# Mutating an antibody Fv against an HTH cro/C1-type domain protein

The target was an HTH cro/C1-type domain-containing protein from Bdellovibrionota.

Target sequence (residues named without a prefix): MKQDAKYDKKLKEFGMRVRSIREAKGWTLEQTEDYGWSNWQHLQKIESGKNVTLATIFKICEVFKIDPQTLFKD

Starting Fv (heavy chain H: and light chain L:, each numbered sequentially): VH: EVQLVESGGGLVQPGGSLRLSCATSGFKFSGLAMSWVRQPPGKALEWLGFIRDKRSGETTEYSASVKGRFSISRDNSQSILYLQMNTLRAEDSATYYCARGGFGSTDRYYWGQGTSVTVSS VL: DIVMTQSPSSLAVSAGEKVTMSCKSSQSLLHKIANINLLAWYQQKPGQSPKLLIYWASERQSGVPDRFTGSGSGTDFTLTINGVQAEDLAVYYCKQSYDGATFGGGTKLELK

Nothing here was measured experimentally; all structures and effects on binding were computed predictions.

## Variant 1: H:F103R

H:F103R produced looser predicted binding than the incumbent, which was the starting design. H:Phe103, in CDR-H3, had made no stable contact with the target, and the arginine only grazed Glu23, although H:Asp107 gained a hydrogen bond to Gln31. Burying a charge is costly unless it pairs well, which may have counted against the arginine. The mutation was dropped.

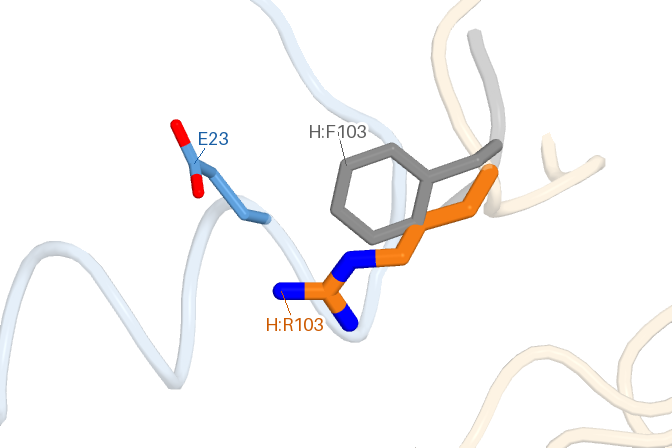
H:F103R near Glu23, with the old side chain in gray, the new one in orange and the target's residues in blue. Here and below, any dashes link polar atoms that lie close in one sampled model; the text goes by what most predictions agree on, which may be fewer bonds.

## Variant 2: H:S105T

What H:S105T did to predicted binding, relative to the incumbent, was reduce it. H:Ser105 in CDR-H3 had no persistent partner, and the threonine merely brushed Gly26 in a target loop. Threonine's branching can restrict a backbone, but the contacts gave no clear reason for the loss. Serine stayed.

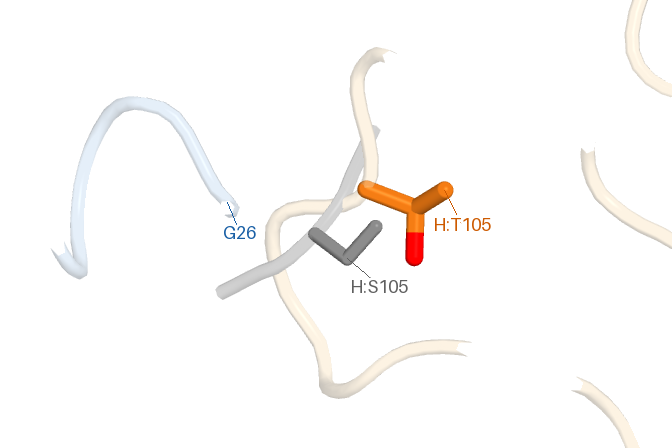
H:S105T beside the target's Gly26.

## Variant 3: H:G31S

The affinity of the H:G31S variant probably rose above the incumbent's, according to the prediction. H:Gly31 in CDR-H1 had hydrogen-bonded to Thr28 through its backbone. Serine kept that bond and also rested against Glu30. A small polar side chain plausibly suited this spot because it added contact beside a charged residue without displacing the backbone. This variant became the incumbent.

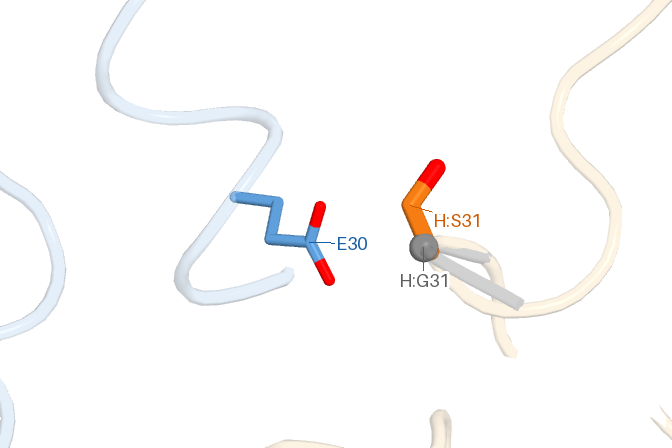
H:G31S beside the target's Glu30.

## Variant 4: H:F103Y

The binder with H:F103Y was expected to bind less avidly than the incumbent. In the incumbent, which now carried H:Ser31, the ring of H:Phe103 lay against Glu23, Gly26, Trp27 and Thr28. Tyrosine held none of these contacts, and the backbone hydrogen bond between H:Gly104 and Glu23 disappeared too. Like arginine before it, tyrosine brought a longer side chain with a polar tip, which this site apparently accommodated poorly. Phenylalanine was retained.

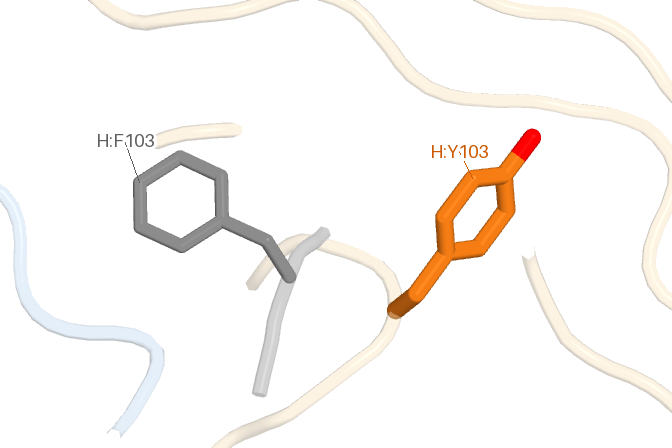
H:F103Y with the earlier binder overlaid on the new pose and no target residue close enough to be drawn.

## Variant 5: H:T106E

H:T106E was predicted to leave the binder less able to bind the target. H:Thr106 in CDR-H3 had hydrogen-bonded to the backbone of Lys25, whereas glutamate found no lasting partner. H:Phe103 lost Glu23 and Gly26, and H:Arg55 lost Leu29. H:Ser105 did gain contact with Gly26, but H:Asp53 came close to the like-charged Glu30. Glutamate cannot donate a hydrogen bond as a hydroxyl can, and losing that tether may have unsettled the loop. The incumbent stood.

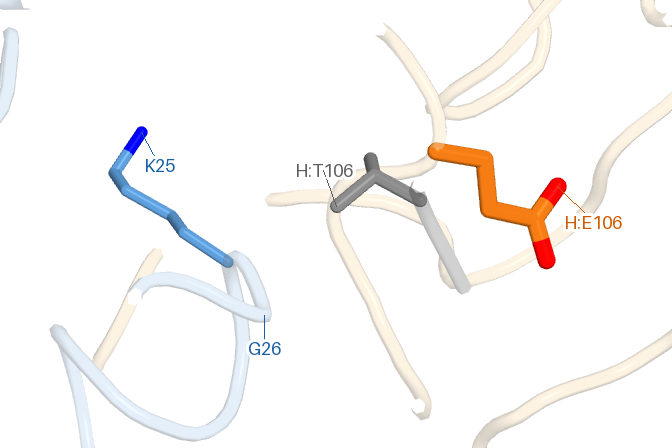
H:T106E near the target's Lys25 and Gly26.

## Variant 6: H:D107E and L:H31L

Introduced into the incumbent, H:D107E and L:H31L together produced a large loss in predicted binding. H:Asp107 in CDR-H3 had made only glancing contact with Gln31. L:His31 in CDR-L1 had hydrogen-bonded to both the side chain and the backbone of Ser20 while leaning on Ile21 and Ala24. The variant could not be placed reliably on the target, so its new contacts were unknown. Leucine's inability to form those hydrogen bonds was a plausible cause, but this pair could not separate the two mutations. Neither was kept.

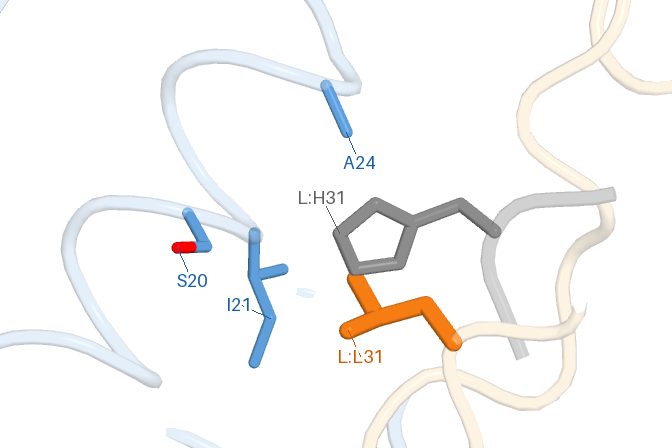
L:H31L, one of the paired mutations, near Ser20, Ile21 and Ala24.

## Variant 7: L:L38G

L:L38G produced looser modelled binding than the incumbent. L:Leu38 in CDR-L1 had covered Ala24, and glycine left nothing to reach it. H:Phe103 also came away from Glu23 and Gly26, and H:Arg55 from Leu29. Because alanine is so small, a binder must supply the bulk to meet it, and removing that bulk probably loosened the fit of both chains. Leucine stayed.

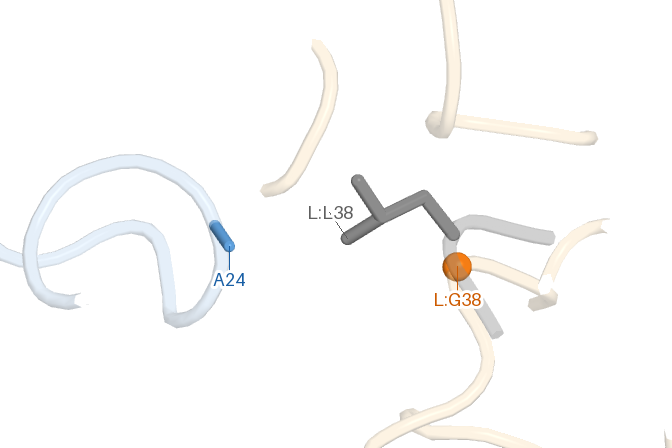
L:L38G beside the target's Ala24.

## Variant 8: L:H31M

The predicted effect of L:H31M, relative to the incumbent, was to reduce binding sharply. The pose shifted, and the methionine lay against Glu62 and Val63 instead of histidine's partners Ser20, Ile21 and Ala24. CDR-H1 lost its hold as well: H:Lys28 and H:Ser31 parted from Glu30, and H:Leu32 from Gln31. Methionine can fill space but hydrogen-bonds poorly, which suggested that histidine's directional bonds helped orient the whole Fv. The variant was discarded.

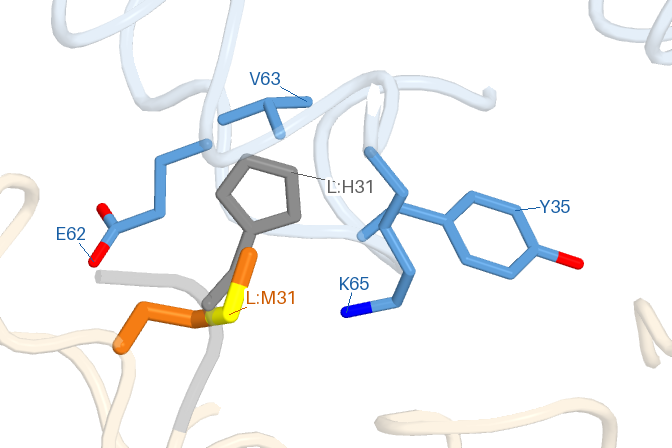
L:H31M with Tyr35, Glu62, Val63 and Lys65, the earlier binder overlaid on the new pose.

## Variant 9: H:D53Y

The computed affinity of the H:D53Y variant probably sank far below the incumbent's. H:Asp53 in CDR-H2 had sat against Thr28, and with tyrosine no trustworthy arrangement of the complex emerged. The ring may have been too large for a position so close to the target, though there were no dependable contacts to confirm this. Aspartate was retained.

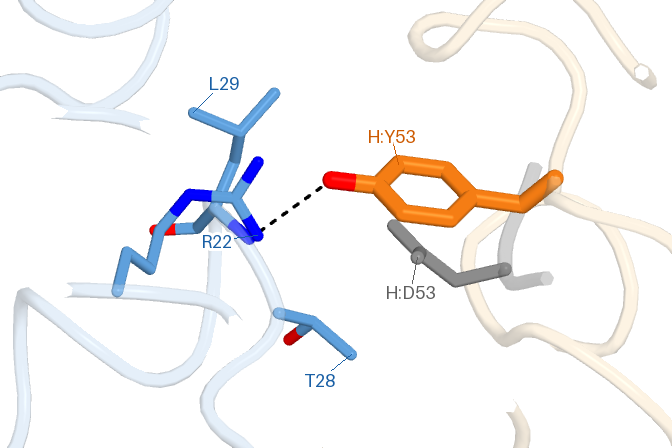
H:D53Y near the target's Arg22, Thr28 and Leu29.

## Variant 10: H:K28H and L:I33V

The binder with H:K28H and L:I33V was expected to bind far less avidly than the incumbent. H:Lys28 in CDR-H1 had formed a salt bridge with Glu30, while L:Ile33 in CDR-L1 had nestled against Arg17, Ile21 and Thr70. The variant's position on the target was uncertain. Histidine is shorter than lysine and mostly uncharged, and valine offers less hydrophobic surface than isoleucine, so either mutation or both could have been responsible. Both were dropped.

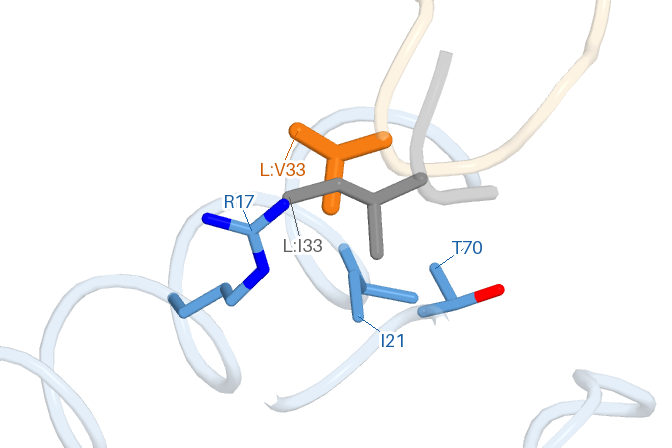
L:I33V, one of the paired mutations, near Arg17, Ile21 and Thr70.

## Variant 11: H:G104P

H:G104P was predicted to leave the binder less able to engage the target. H:Gly104 in CDR-H3 had made a backbone-to-backbone hydrogen bond with Glu23, and proline made no consistent contact. H:Phe103 lost Gly26 and H:Thr106 lost its bond to Lys25, although the backbone of H:Ser56 gained a bond to Arg19. Proline lacks an amide hydrogen and cannot adopt many of glycine's conformations, so it probably disturbed the loop's shape. Glycine stayed.

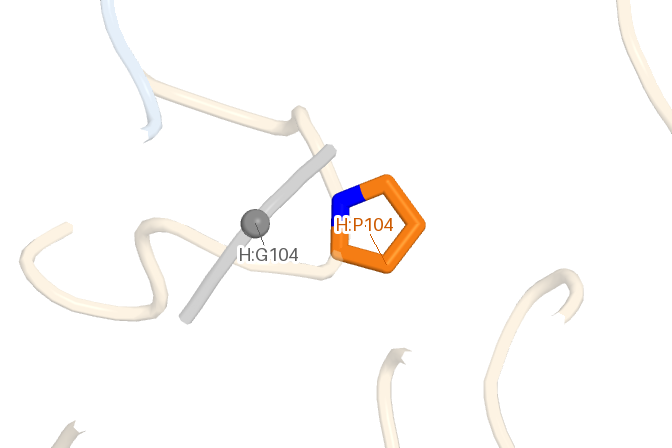
H:G104P with the earlier binder overlaid on the new pose and no target residue within drawing range.

## Variant 12: H:S105G

Introduced into the incumbent, H:S105G produced essentially no net change in predicted binding. H:Ser105 had only skimmed Ala24, and glycine had no regular partner. Taken with the threonine result, this suggested that the serine side chain contributed little, while extra bulk was unwelcome. The incumbent kept its serine.

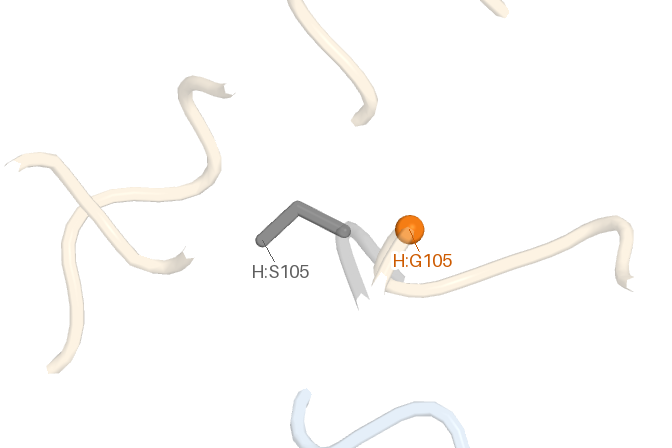
H:S105G, with no target residue near enough to be drawn.

## Variant 13: H:S31N and H:F103S

H:S31N with H:F103S produced much looser predicted binding than the incumbent. Asparagine hydrogen-bonded to Glu30 but gave up the backbone bond that H:Ser31 had made to Thr28. H:Ser103 kept none of the phenylalanine's contacts with Glu23, Gly26, Trp27 and Thr28. Elsewhere, H:Lys28 lost its salt bridge to Glu30, H:Leu32 left Gln31 and H:Arg55 left Leu29, while H:Ser56 gained a backbone bond to Arg19. Removing the ring was a plausible contributor, but neither mutation was tested alone. Neither was carried forward.

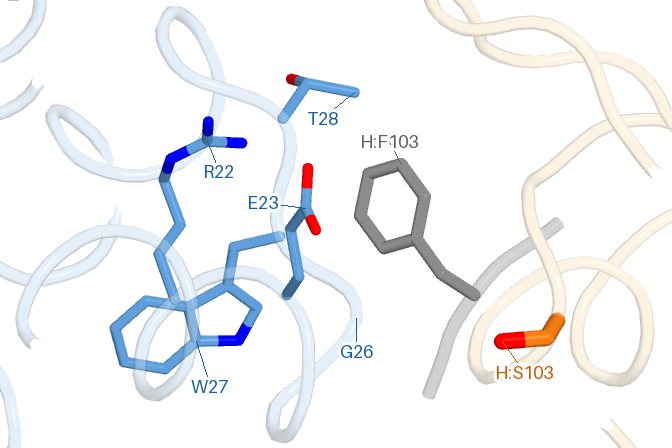
H:F103S, one of the paired mutations, near Arg22, Glu23, Gly26, Trp27 and Thr28.

## Variant 14: H:R55G

What H:R55G did to predicted binding, relative to the incumbent, was improve it. H:Arg55 in CDR-H2 had stretched across Leu29, Glu30 and Trp40, formed a salt bridge with Glu30, and hydrogen-bonded to Gln44 through its backbone. Glycine kept only the bond to Gln44, and neighbouring H:Ser56 gained a backbone bond to Arg19.

The lost contacts alone would have suggested the opposite result. Possibly the loop settled more comfortably without a long side chain, and exposed salt bridges often contribute little once the cost of displacing water is paid. This variant became the incumbent, carrying H:G31S and H:R55G.

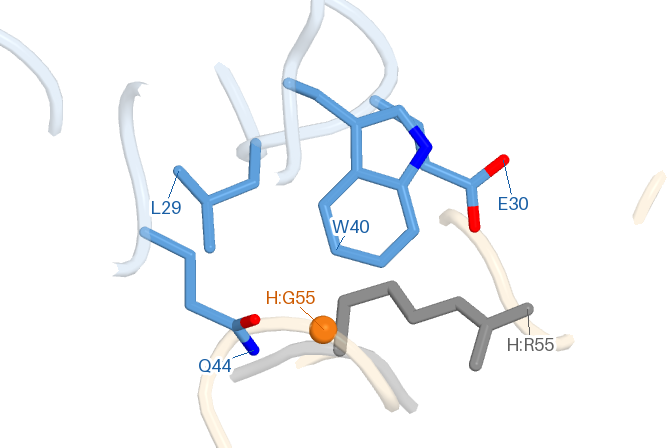
H:R55G near the target's Leu29, Glu30, Trp40 and Gln44.

## Variant 15: H:S56Y

The modelled affinity of the H:S56Y variant probably fell well below the incumbent's. H:Ser56 in CDR-H2 had bonded to Arg19 through its backbone, and the tyrosine variant yielded no dependable binding geometry. A backbone bond needs no particular side chain, but it does need a close approach, which a bulky ring may have prevented. Serine was retained.

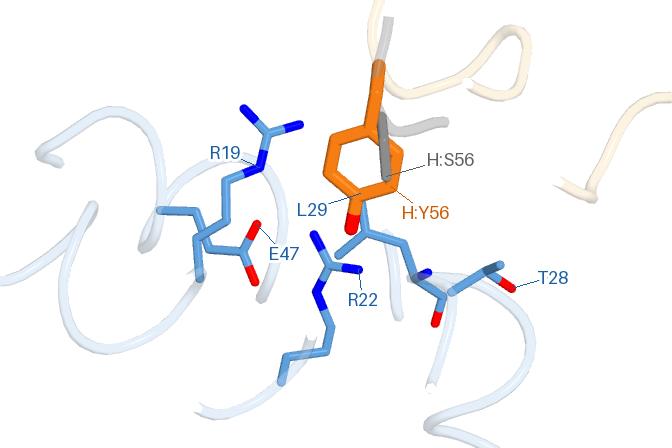
H:S56Y laid onto the earlier design's pose, with Arg19, Arg22, Thr28, Leu29 and Glu47.

## Variant 16: H:G55L and H:G104H

The binder with H:G55L and H:G104H was expected to bind much less avidly than the incumbent. H:Gly55 had supplied the backbone bond to Gln44, and in this incumbent H:Gly104 lightly touched Glu23, Ala24 and Gly26. No convincing placement was found for the variant. Both mutations added bulk and removed flexibility where a loop ran close to the target, but their effects could not be told apart. Both glycines stayed.

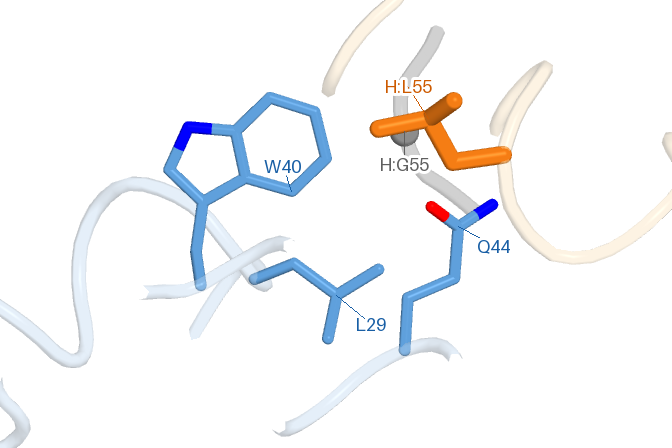
H:G55L, one of the paired mutations, near Leu29, Trp40 and Gln44.

## Variant 17: L:H31L

L:H31L, this time on its own, was predicted to leave the binder far less able to bind than the incumbent. L:His31 had hydrogen-bonded to Ser20 and lain against Ile21 and Ala24, whereas leucine kept only a faint touch on Ala24. H:Leu32 lost Gln31, H:Phe103 lost Glu23 and L:Ile36 lost Ala24. New contacts from H:Arg52 to Glu23 and from L:Ile33 to Ile66 did not compensate.

Together with the methionine result, this implied that hydrophobic bulk could not replace histidine's polar ring. It also suggested that L:H31L could have accounted for the loss in variant 6, without establishing that H:D107E was harmless. Histidine stayed.

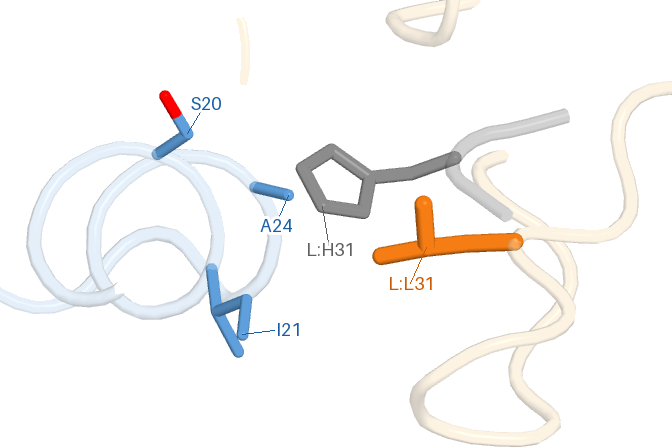
L:H31L near the target's Ser20, Ile21 and Ala24.

## Variant 18: H:L32E and L:I33L

Introduced into the incumbent, H:L32E and L:I33L produced a gain in predicted binding. In CDR-H1, H:Leu32 had simply rested against Gln31, whereas glutamate hydrogen-bonded to it. In CDR-L1, L:Leu33 kept isoleucine's contacts with Arg17, Ile21 and Thr70. Further hydrogen bonds appeared from H:Asp53 to the backbone of Leu29, between the backbones of H:Ser105 and Ala24, and from H:Asp107 to Tyr35.

A carboxylate is a natural partner for glutamine's amide, and leucine preserved hydrophobic bulk in a different shape, so either mutation could have helped. Both were carried forward.

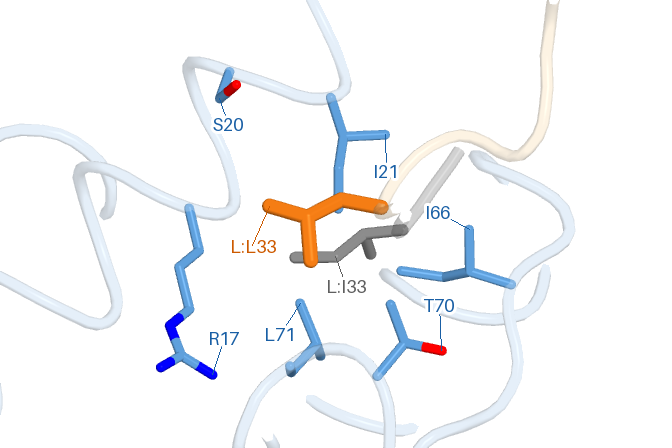
L:I33L, one of the paired mutations, with Arg17, Ser20, Ile21, Ile66, Thr70 and Leu71.

## The resulting design

The best design was variant 18, which carried H:G31S, H:L32E, H:R55G and L:I33L. It was predicted to bind far better than the starting Fv, and its interface was modelled with confidence.

Final sequence: VH: EVQLVESGGGLVQPGGSLRLSCATSGFKFSSEAMSWVRQPPGKALEWLGFIRDKGSGETTEYSASVKGRFSISRDNSQSILYLQMNTLRAEDSATYYCARGGFGSTDRYYWGQGTSVTVSS VL: DIVMTQSPSSLAVSAGEKVTMSCKSSQSLLHKLANINLLAWYQQKPGQSPKLLIYWASERQSGVPDRFTGSGSGTDFTLTINGVQAEDLAVYYCKQSYDGATFGGGTKLELK

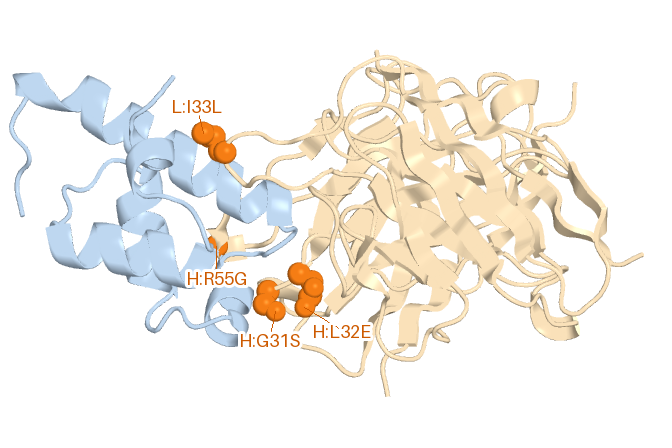
The final complex, with the target in pale blue, the binder in pale orange and the side chains that differ from the start as orange spheres.

## What the predictions favored against this target

On the helix bearing Ser20, Ile21, Ala24 and Lys25, the predictions favored a polar anchor with hydrophobic neighbours. L:His31 hydrogen-bonded to Ser20, and both nonpolar replacements fared very poorly. Around it, L:Leu33 met Arg17, Ile21 and Thr70, L:Leu38 and L:Ile36 covered Ala24, and L:Trp56 lay against Lys25.

At Glu23 and the loop from Gly26 to Thr28, they favored a plain aromatic ring at H:Phe103, followed by the small residues H:Gly104, serine or glycine at H:105, and H:Thr106. H:Arg52 paired with Glu23, although it also sat near the like-charged Arg19.

From Thr28 to Tyr35, the favored partners were polar. H:Lys28 formed a salt bridge with Glu30, H:Ser31 touched Glu30 while bonding to Thr28 through its backbone, and H:Glu32 bonded to Gln31. H:Asp107 and H:Arg108 bonded to Tyr35, and H:Arg108 also paired with Asp34. Some of these residues were never varied alone, so their individual worth remained uncertain. In CDR-H2, the predictions preferred compact residues, with H:Asp53 beside Thr28 and Leu29, and H:Gly55 reaching Gln44 through its backbone.

The changes to avoid were nonpolar replacements for L:His31, removal of the L:Leu38 side chain, tyrosine at H:53 or H:56, polar-tipped substitutes for H:Phe103, and proline, threonine or glutamate at H:104, H:105 and H:106, respectively.